Engineer: The target is a bacterial RNA polymerase sigma-70 region 2 domain-containing protein: MKIDIQDKELKNYLVTLYFSDDLNETENNFILKNYIQNKDEKERKEKEKILIEGNLKKVINVAIKYRTPELNLIELIREGNKGLIYAVKNWTPDISENFTNYIYWNIEGFILNYIIKKEKELEKK

The starting nanobody, numbered sequentially along its chain: QVQLVESGGGLVQAGGSLRLSCAASGRTFRIARMGWFRQAPGKEREFVAVVNWVIGLTDYAHSVKGRFTISRDNAKNTVYLQMNSLKPEDTAVYYCAVRVLRPGIKLTEYWGQGTQVTVSS

The predicted pose of the binder on its target:
């Protein structure tokens, strides 16, 4: 089964992100500098939001590569977004030297975990 | 079915180099990750190196970082492990492993037969 790019939810999501920024490594690192050390909860949450929203295009790029007839692209994007959110909330310099690589590994890992779960659901049918 | 064909193992003196290769073949599949593990006598199998096929990133066990380099040839569905500055502690059976996505969203791991690497002091 083909993934239908005409899916209304997917189309709306892609349109929303078309004009948004995609932060490069330098831009991510600049924001991270002020995120990790920030003791102001409100300001820290704002930095967190910027990091999540500024990397959403990366999730799409990874999710597309796992597209199959059996896997709706919007579902892969949702799972990849969970991976991005997880990575932003959990990254420290001790865990990984490179934040951007860390988010990519987590995006892909959450997508793979979803594929495993989906396969098991299909086997029960 | 996906089959893995490993090559490049052998006997080498400490400080020397070896290059392992592993080719994945079979009917319709897409590689998600591919890499190398090793198992020394009396020890559990341990991670060595991996490449994420989708995004092209690599990762290494701490014990081999800086000495080993994993690379790939997408056209041949092949990974290579360049092993430099080999130590007796690197002696092990080296296994190629691949995680592939097959039709019907089957995410399956395949393992090679293993190739012996022996580093003499």
């Amino acid at each position: 089964m083909k993934i239908d790019i005409q899916d209304k939810e997917l189309k709306n999501y892609l349109v929303t992100l078309y004009f948004s920024d995609d932060l490069n490594e330098t831009e991510n690192n600049f924001i991270l500098k002020n995120y990790i050390q920030n003791k102001d909860e409100k300001e820290r949450k704002e930095k967190e939001k910027i990091l999540i929203e500024g990397n959403l295009k990366k999730v799409i790029n990874v999710a597309i590569k796992y597209r199959t007839p059996e896997l709706n692209l919007i579902e892969l994007i949702r799972e990849g977004n969970k991976g991005l959110i997880y990575a932003v909330k959990n990254w420290t310099p001790d865990i990984s030297e490179n934040f951007t690589n860390y988010i990519y590994w987590n995006i892909e890992g959450f997508i793979l975990n979803y594929i495993i779960k989906k396969e098991k659901e299909l086997e029960k049918k | 079915q996906v089959q893995l064909v490993e090559s490049g193992g052998g006997l080498v003196q400490a400080g020397g180099s070896l290059r392992l290769s592993c080719a994945a073949s079979g009917r319709t599949f897409r590689i998600a990750r591919m890499g190398w593990f090793r198992q020394a006598p009396g020890k559990e199998r341990e991670f060595v190196a991996v490449v994420n096929w989708v995004i092209g990133l690599t990762d290494y066990a701490h014990s081999v970082k800086g000495r080993f380099t994993i690379s790939r040839d997408n056209a041949k569905n092949t990974v290579y492990l360049q092993m430099n500055s080999l130590k007796p502690e690197d002696t092990a059976v080296y296994y190629c492993a691949v995680r592939v996505l097959r039709p019907g969203i089957k995410l399956t791991e395949y393992w090679g037969q293993g190739t012996q690497v022996t580093v003499s002091s």

Analyst: All structures and binding changes here are computed predictions rather than experimental observations.

Engineer: What does Arg33 to Glu do in the binder's CDR1?

Analyst: Arg33 lies against target Trp105 and Leu112 and forms a salt bridge with Glu108. Predicted affinity is far lower, and no reliable pose emerges. Placing an acid opposite Glu108 probably turns attraction into repulsion.

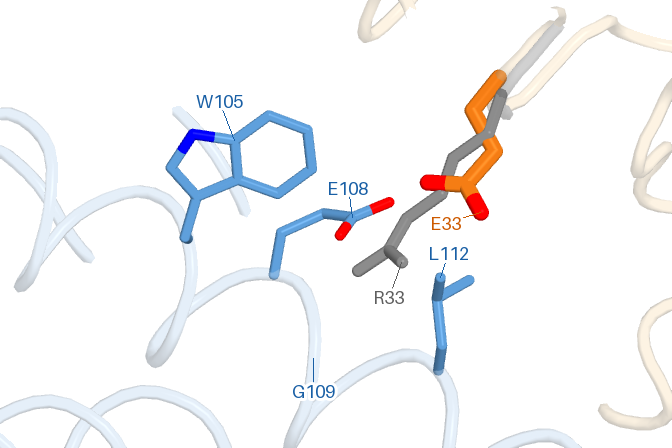
Arg33 to Glu overlaid on the earlier pose near Trp105, Glu108 and Leu112, with the old side chain gray, the new orange and target residues blue. In every panel, a dashed line is a polar contact in that particular model; the text follows the consensus of the predictions, so the two can differ.

Engineer: And Lys106 to Ser, in CDR3?

Analyst: Lys106 rests on target Glu119 and pairs with Glu123. The candidate is predicted to bind more weakly. Its pose is uncertain, but a short, neutral serine presumably serves this acidic patch poorly.

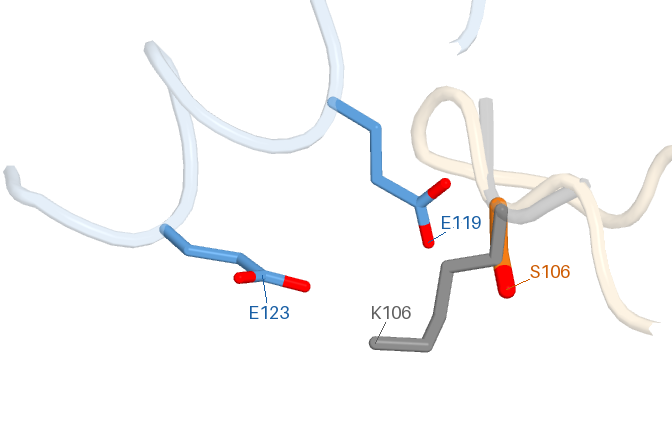
Lys106 to Ser beside target Glu119 and Glu123.

Engineer: What about combining Arg33 to Asn, Asn52 to Thr, Gly104 to Lys and Ile105 to Trp?

Analyst: Arg33 and CDR2's Asn52 both engage target Trp105 and Glu108. In CDR3, Gly104 grazes target Glu70, while Ile105 sits against Glu70, Leu71, Lys118, Glu119 and Leu122. The set is predicted to impair binding severely, leaving no dependable pose. Lost polar bonds or tryptophan's bulk could be responsible.

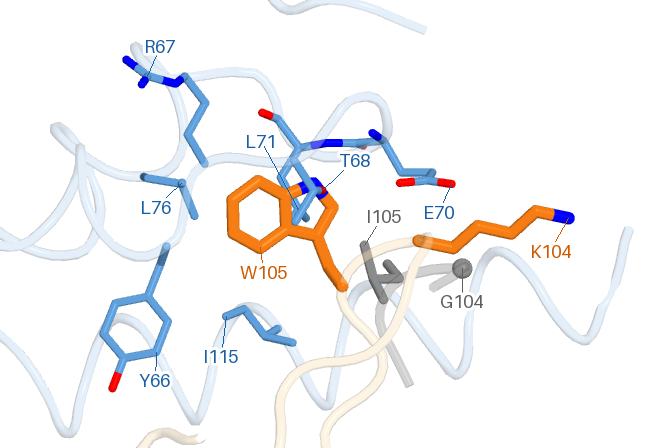
Ile105 to Trp and Gly104 to Lys overlaid on the earlier pose near target Thr68, Glu70 and Leu71.

Engineer: How does Leu57 to Phe fare in CDR2?

Analyst: Leu57 contacts target Asn101 and Trp105. With phenylalanine, the nanobody is expected to be a weaker binder. The placement is unresolved, though a rigid ring may fit less well than leucine.

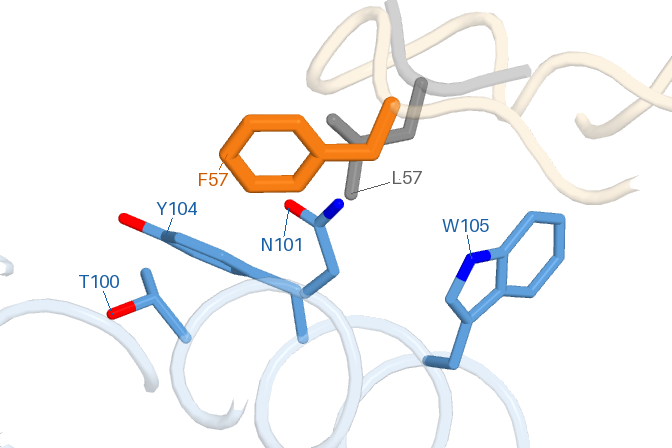
Leu57 to Phe near target Asn101, Tyr104 and Trp105.

Engineer: Suppose we pair Gly104 to His with Ile105 to Gly?

Analyst: Gly104 only brushes target Glu70, whereas Ile105 reaches from Leu71 to Leu122. Predicted affinity is much lower, without a trustworthy pose. Removing isoleucine's side chain likely sacrifices nonpolar packing, although histidine may contribute to the loss.

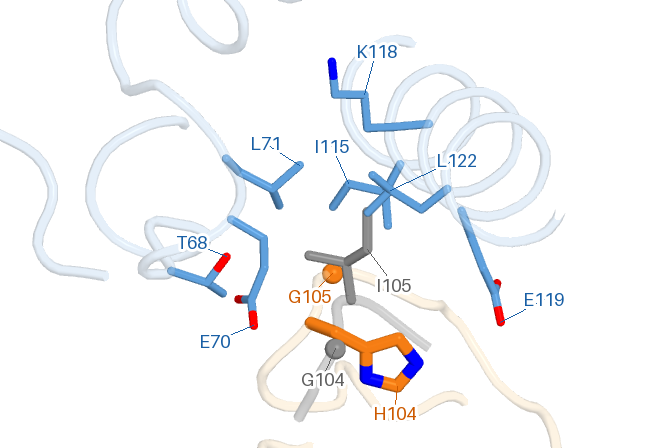
Ile105 to Gly and Gly104 to His overlaid on the earlier pose near target Glu70, Leu71 and Leu122.

Engineer: What happens with Ile55 to Thr in CDR2?

Analyst: Ile55 leans on target Tyr104. This mutation is predicted to impair binding, so the starting sequence remains the working design. No clear pose results, but smaller, more polar threonine plausibly covers the aromatic ring less well.

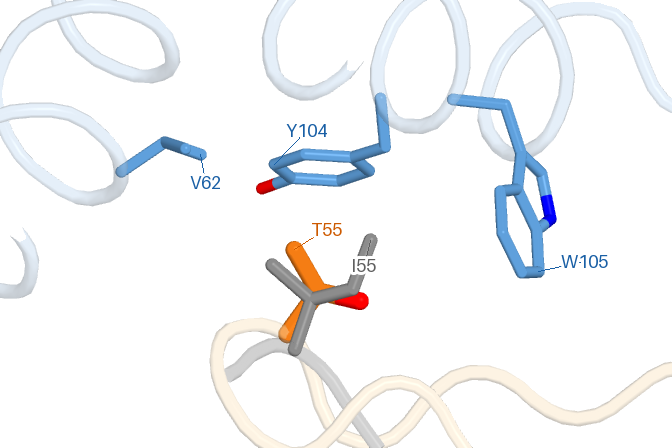
Ile55 to Thr near target Val62, Tyr104 and Trp105.

Engineer: What of Thr28 to Asp, Gly56 to Asn, Pro103 to Arg and Lys106 to Arg together?

Analyst: Only Lys106 has steady contacts, with target Glu119 and Glu123. The candidate is predicted to bind more tightly and becomes the working design. Arg106 forms a salt bridge with Glu119, while the other three still lack lasting contacts. Binder Val54 gains a backbone hydrogen bond to target Lys65 and packing against Glu108, and binder Ile55 reaches Trp105. Arginine may suit the acidic patch, but no single mutation can take the credit.

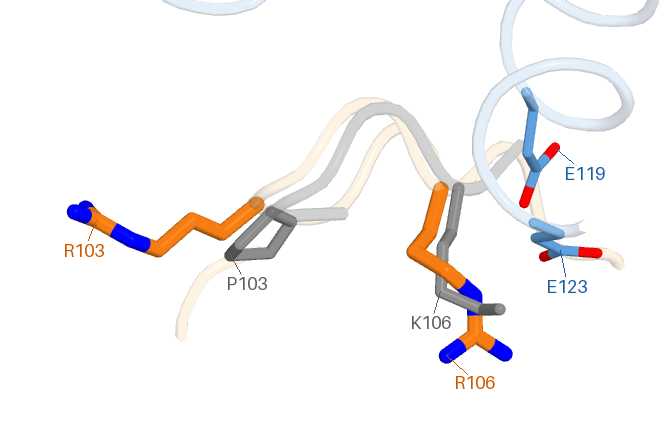
Lys106 to Arg and Pro103 to Arg, with target Glu119 and Glu123.

Engineer: From there, how about Ile55 to Phe with Leu57 to Trp?

Analyst: Ile55 now touches target Val62, Tyr104, Trp105 and Glu108, and Leu57 meets Asn101 and Trp105. This is expected to be a far weaker binder, with no convincing pose. Two large rings may crowd the target's own aromatics.

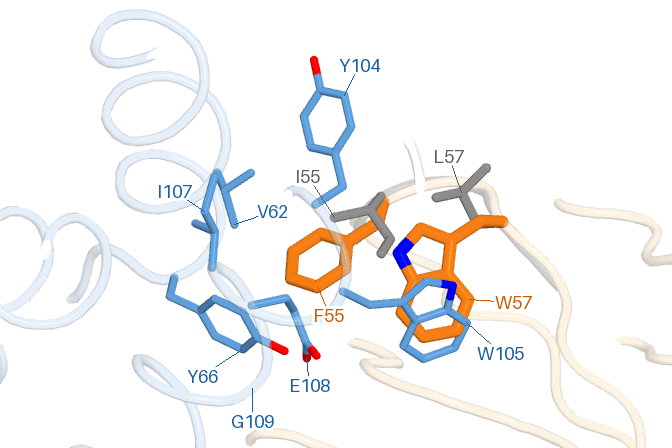
Ile55 to Phe and Leu57 to Trp overlaid on the earlier pose near target Val62, Tyr104 and Trp105.

Engineer: And Arg30 to Leu, Arg33 to Met, Val54 to Ile and Ile105 to Val?

Analyst: CDR1's Arg30 hydrogen-bonds to the target's Lys65 backbone, and Arg33 engages Trp105 and Glu108. Val54 contacts target Lys65, Tyr66 and Glu108, while Ile105 keeps its site around Leu71 and Leu122. Predicted affinity is sharply lower and the pose unreliable. Losing both arginines' polar bonds is one plausible cause.

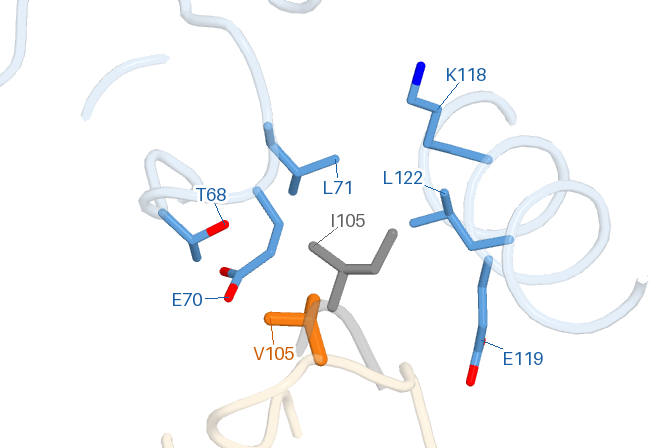
Ile105 to Val overlaid on the earlier pose near target Leu71, Lys118 and Leu122.

Engineer: What comes of Arg30 to Asn, Ile55 to Val, Leu57 to Asn and Ile105 to Leu?

Analyst: Arg30 holds the target's Lys65 backbone, Ile55 and Leu57 meet its Trp105, and Ile105 lies by Leu71 and Leu122. The candidate is predicted to bind far more weakly. With no credible pose, reduced nonpolar cover around target Trp105 is only a guess.

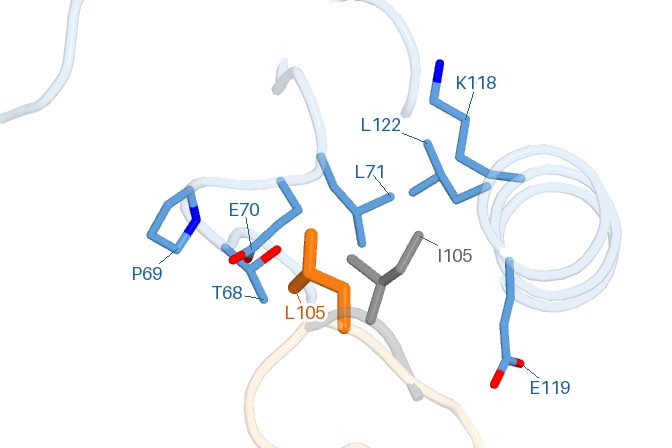
Ile105 to Leu overlaid on the earlier pose near target Glu70, Leu71 and Leu122.

Engineer: What does Ile105 to Leu do alone?

Analyst: Ile105 contacts target Glu70, Leu71, Lys118, Glu119 and Leu122. The mutation is predicted to improve binding and joins the working design. Leucine keeps those neighbours and adds Thr68 and Ile115, so its branching may fit better. Binder Gly104 gains a backbone hydrogen bond to target Glu70, and Arg30 bonds to the Arg67 backbone, though framework Lys65 loses a salt bridge to target Glu97. The previous candidate's loss therefore probably comes from its other mutations.

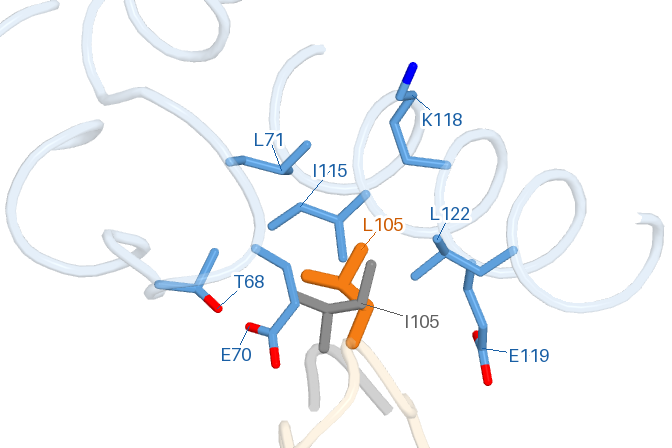
Ile105 to Leu among target Thr68, Leu71, Ile115 and Leu122.

Engineer: How about Gly104 to Ser with Thr108 to Leu, both in CDR3?

Analyst: Gly104 has that backbone bond to target Glu70, while Thr108 has no persistent contact. Predicted affinity is lower. Ser104 merely skims Glu70, Leu108 makes no steady contact, and binder Leu105 loses target Lys118, suggesting that the loop shifts.

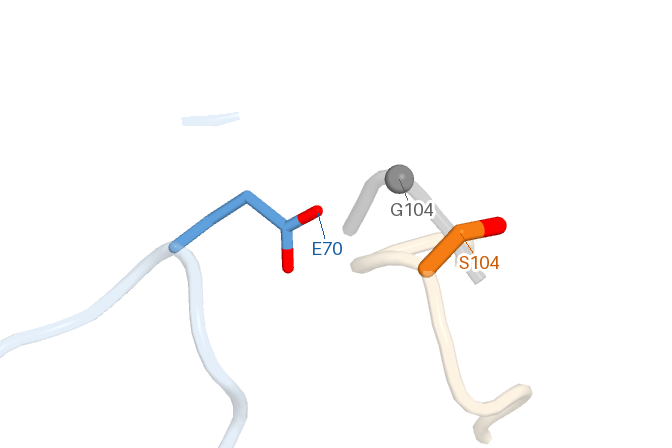
Gly104 to Ser beside target Glu70.

Engineer: And Gly104 to Ser by itself?

Analyst: It replaces the same glycine bonded to target Glu70, and is also predicted to bind more weakly. The bond disappears and binder Leu105 leaves target Lys118 and Leu122, although Arg106 gains a salt bridge to Glu123. Glycine probably allows a backbone shape that seats the neighbouring leucine.

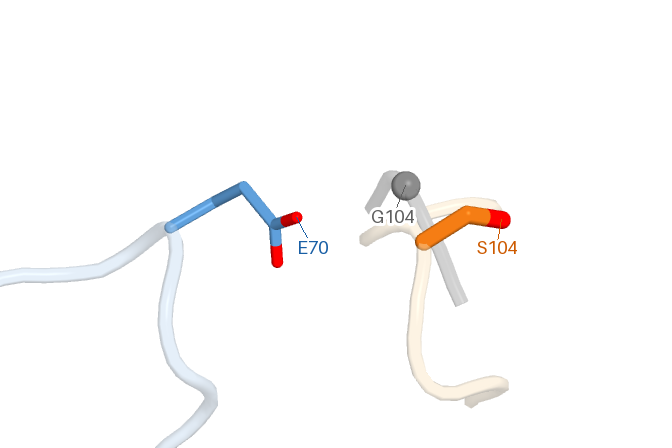
Gly104 to Ser alone, with target Glu70.

Engineer: What is the effect of Arg33 to Lys?

Analyst: Arg33 forms the salt bridge with target Glu108. Lysine is expected to make a much weaker binder, with no well-defined pose. Charge alone seems insufficient, so arginine's reach and flat, multiply hydrogen-bonding tip probably matter.

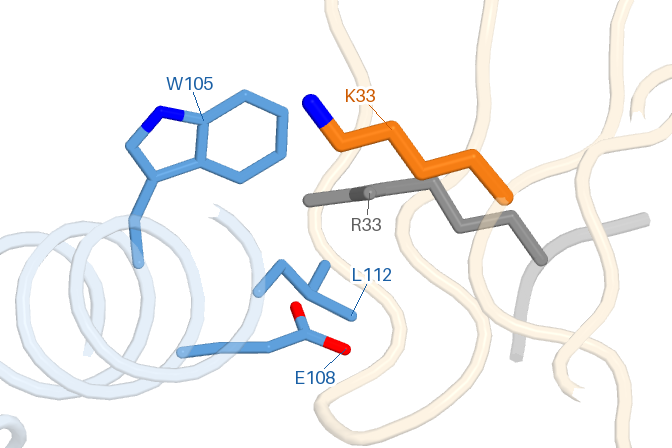
Arg33 to Lys overlaid on the earlier pose near target Trp105, Glu108 and Leu112.

Engineer: What about Ala32 to Ile in CDR1?

Analyst: Ala32 sits against target Tyr66. Predicted affinity is higher, and the working design takes this mutation. Ile32 keeps Tyr66 and also reaches Leu112, likely filling nonpolar space between them, although binder Asn52 stops packing against target Glu108.

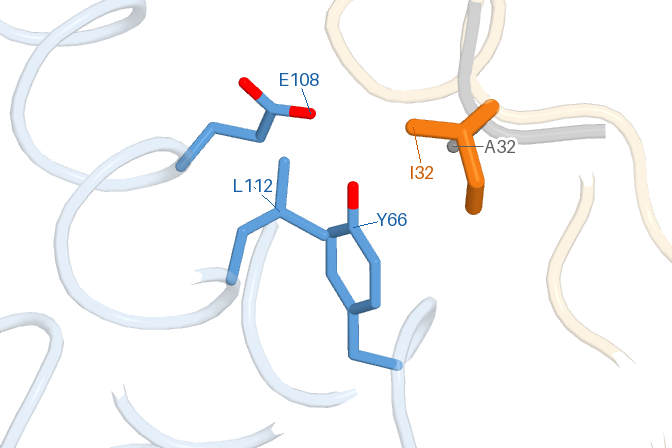
Ala32 to Ile near target Tyr66, Glu108 and Leu112.

Engineer: And Arg99 to Leu with Arg102 to Leu, in CDR3?

Analyst: Arg99 just grazes target Ile116, and Arg102 has no stable contact. The pair is predicted to improve binding and is kept. Neither leucine steadily touches the target. Binder Val50 gains packing on target Trp105 and framework Lys65 regains Glu97, while Ile55 loses Glu108 and Leu105 loses Thr68. These contacts do not clearly explain the gain.

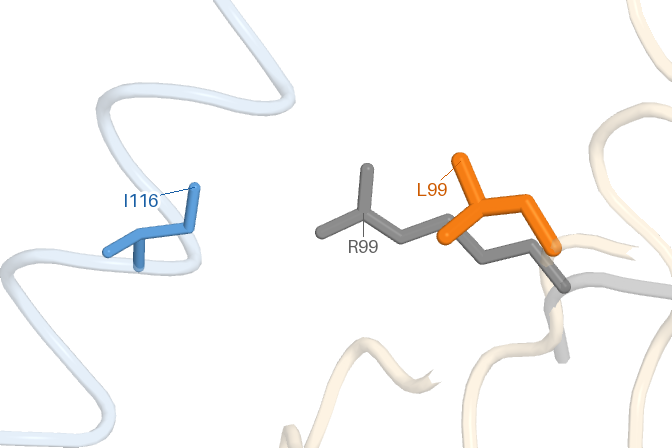
Arg99 to Leu beside target Ile116.

Engineer: Which design is best overall?

Analyst: This working design, predicted to bind far more tightly than the start. It carries Thr28 to Asp, Ala32 to Ile, Gly56 to Asn, Arg99 to Leu, Arg102 to Leu, Pro103 to Arg, Ile105 to Leu and Lys106 to Arg: QVQLVESGGGLVQAGGSLRLSCAASGRDFRIIRMGWFRQAPGKEREFVAVVNWVINLTDYAHSVKGRFTISRDNAKNTVYLQMNSLKPEDTAVYYCAVLVLLRGLRLTEYWGQGTQVTVSS

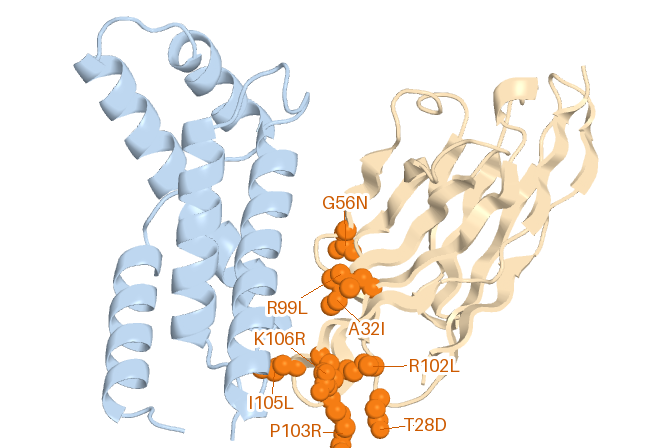
The final complex, target pale blue and binder pale orange, with side chains that differ from the start as orange spheres.

Engineer: So what does this target want from a binder?

Analyst: The predictions favor aliphatic packing anchored by specific polar bonds. Binder Arg33 and Asn52 hold target Glu108, while Arg30 and Val54 hydrogen-bond to target Lys65. Binder Val50, Ile55 and Leu57 cover target Trp105, and Ile32 spans Tyr66 and Leu112. In CDR3, the model prefers Gly104, then Leu105 against target Leu71 and Leu122, and a long, basic residue at 106 near Glu119. Binder Leu107, never varied, covers target Leu112, Ile115 and Ile116.

The predictions argue against replacing binder Arg33, even with lysine, and against serine at 104 or 106, threonine at 55 or phenylalanine at 57. Large aromatics at 55 and 105 and glycine at 105 also look unfavorable, though they appear only alongside other mutations.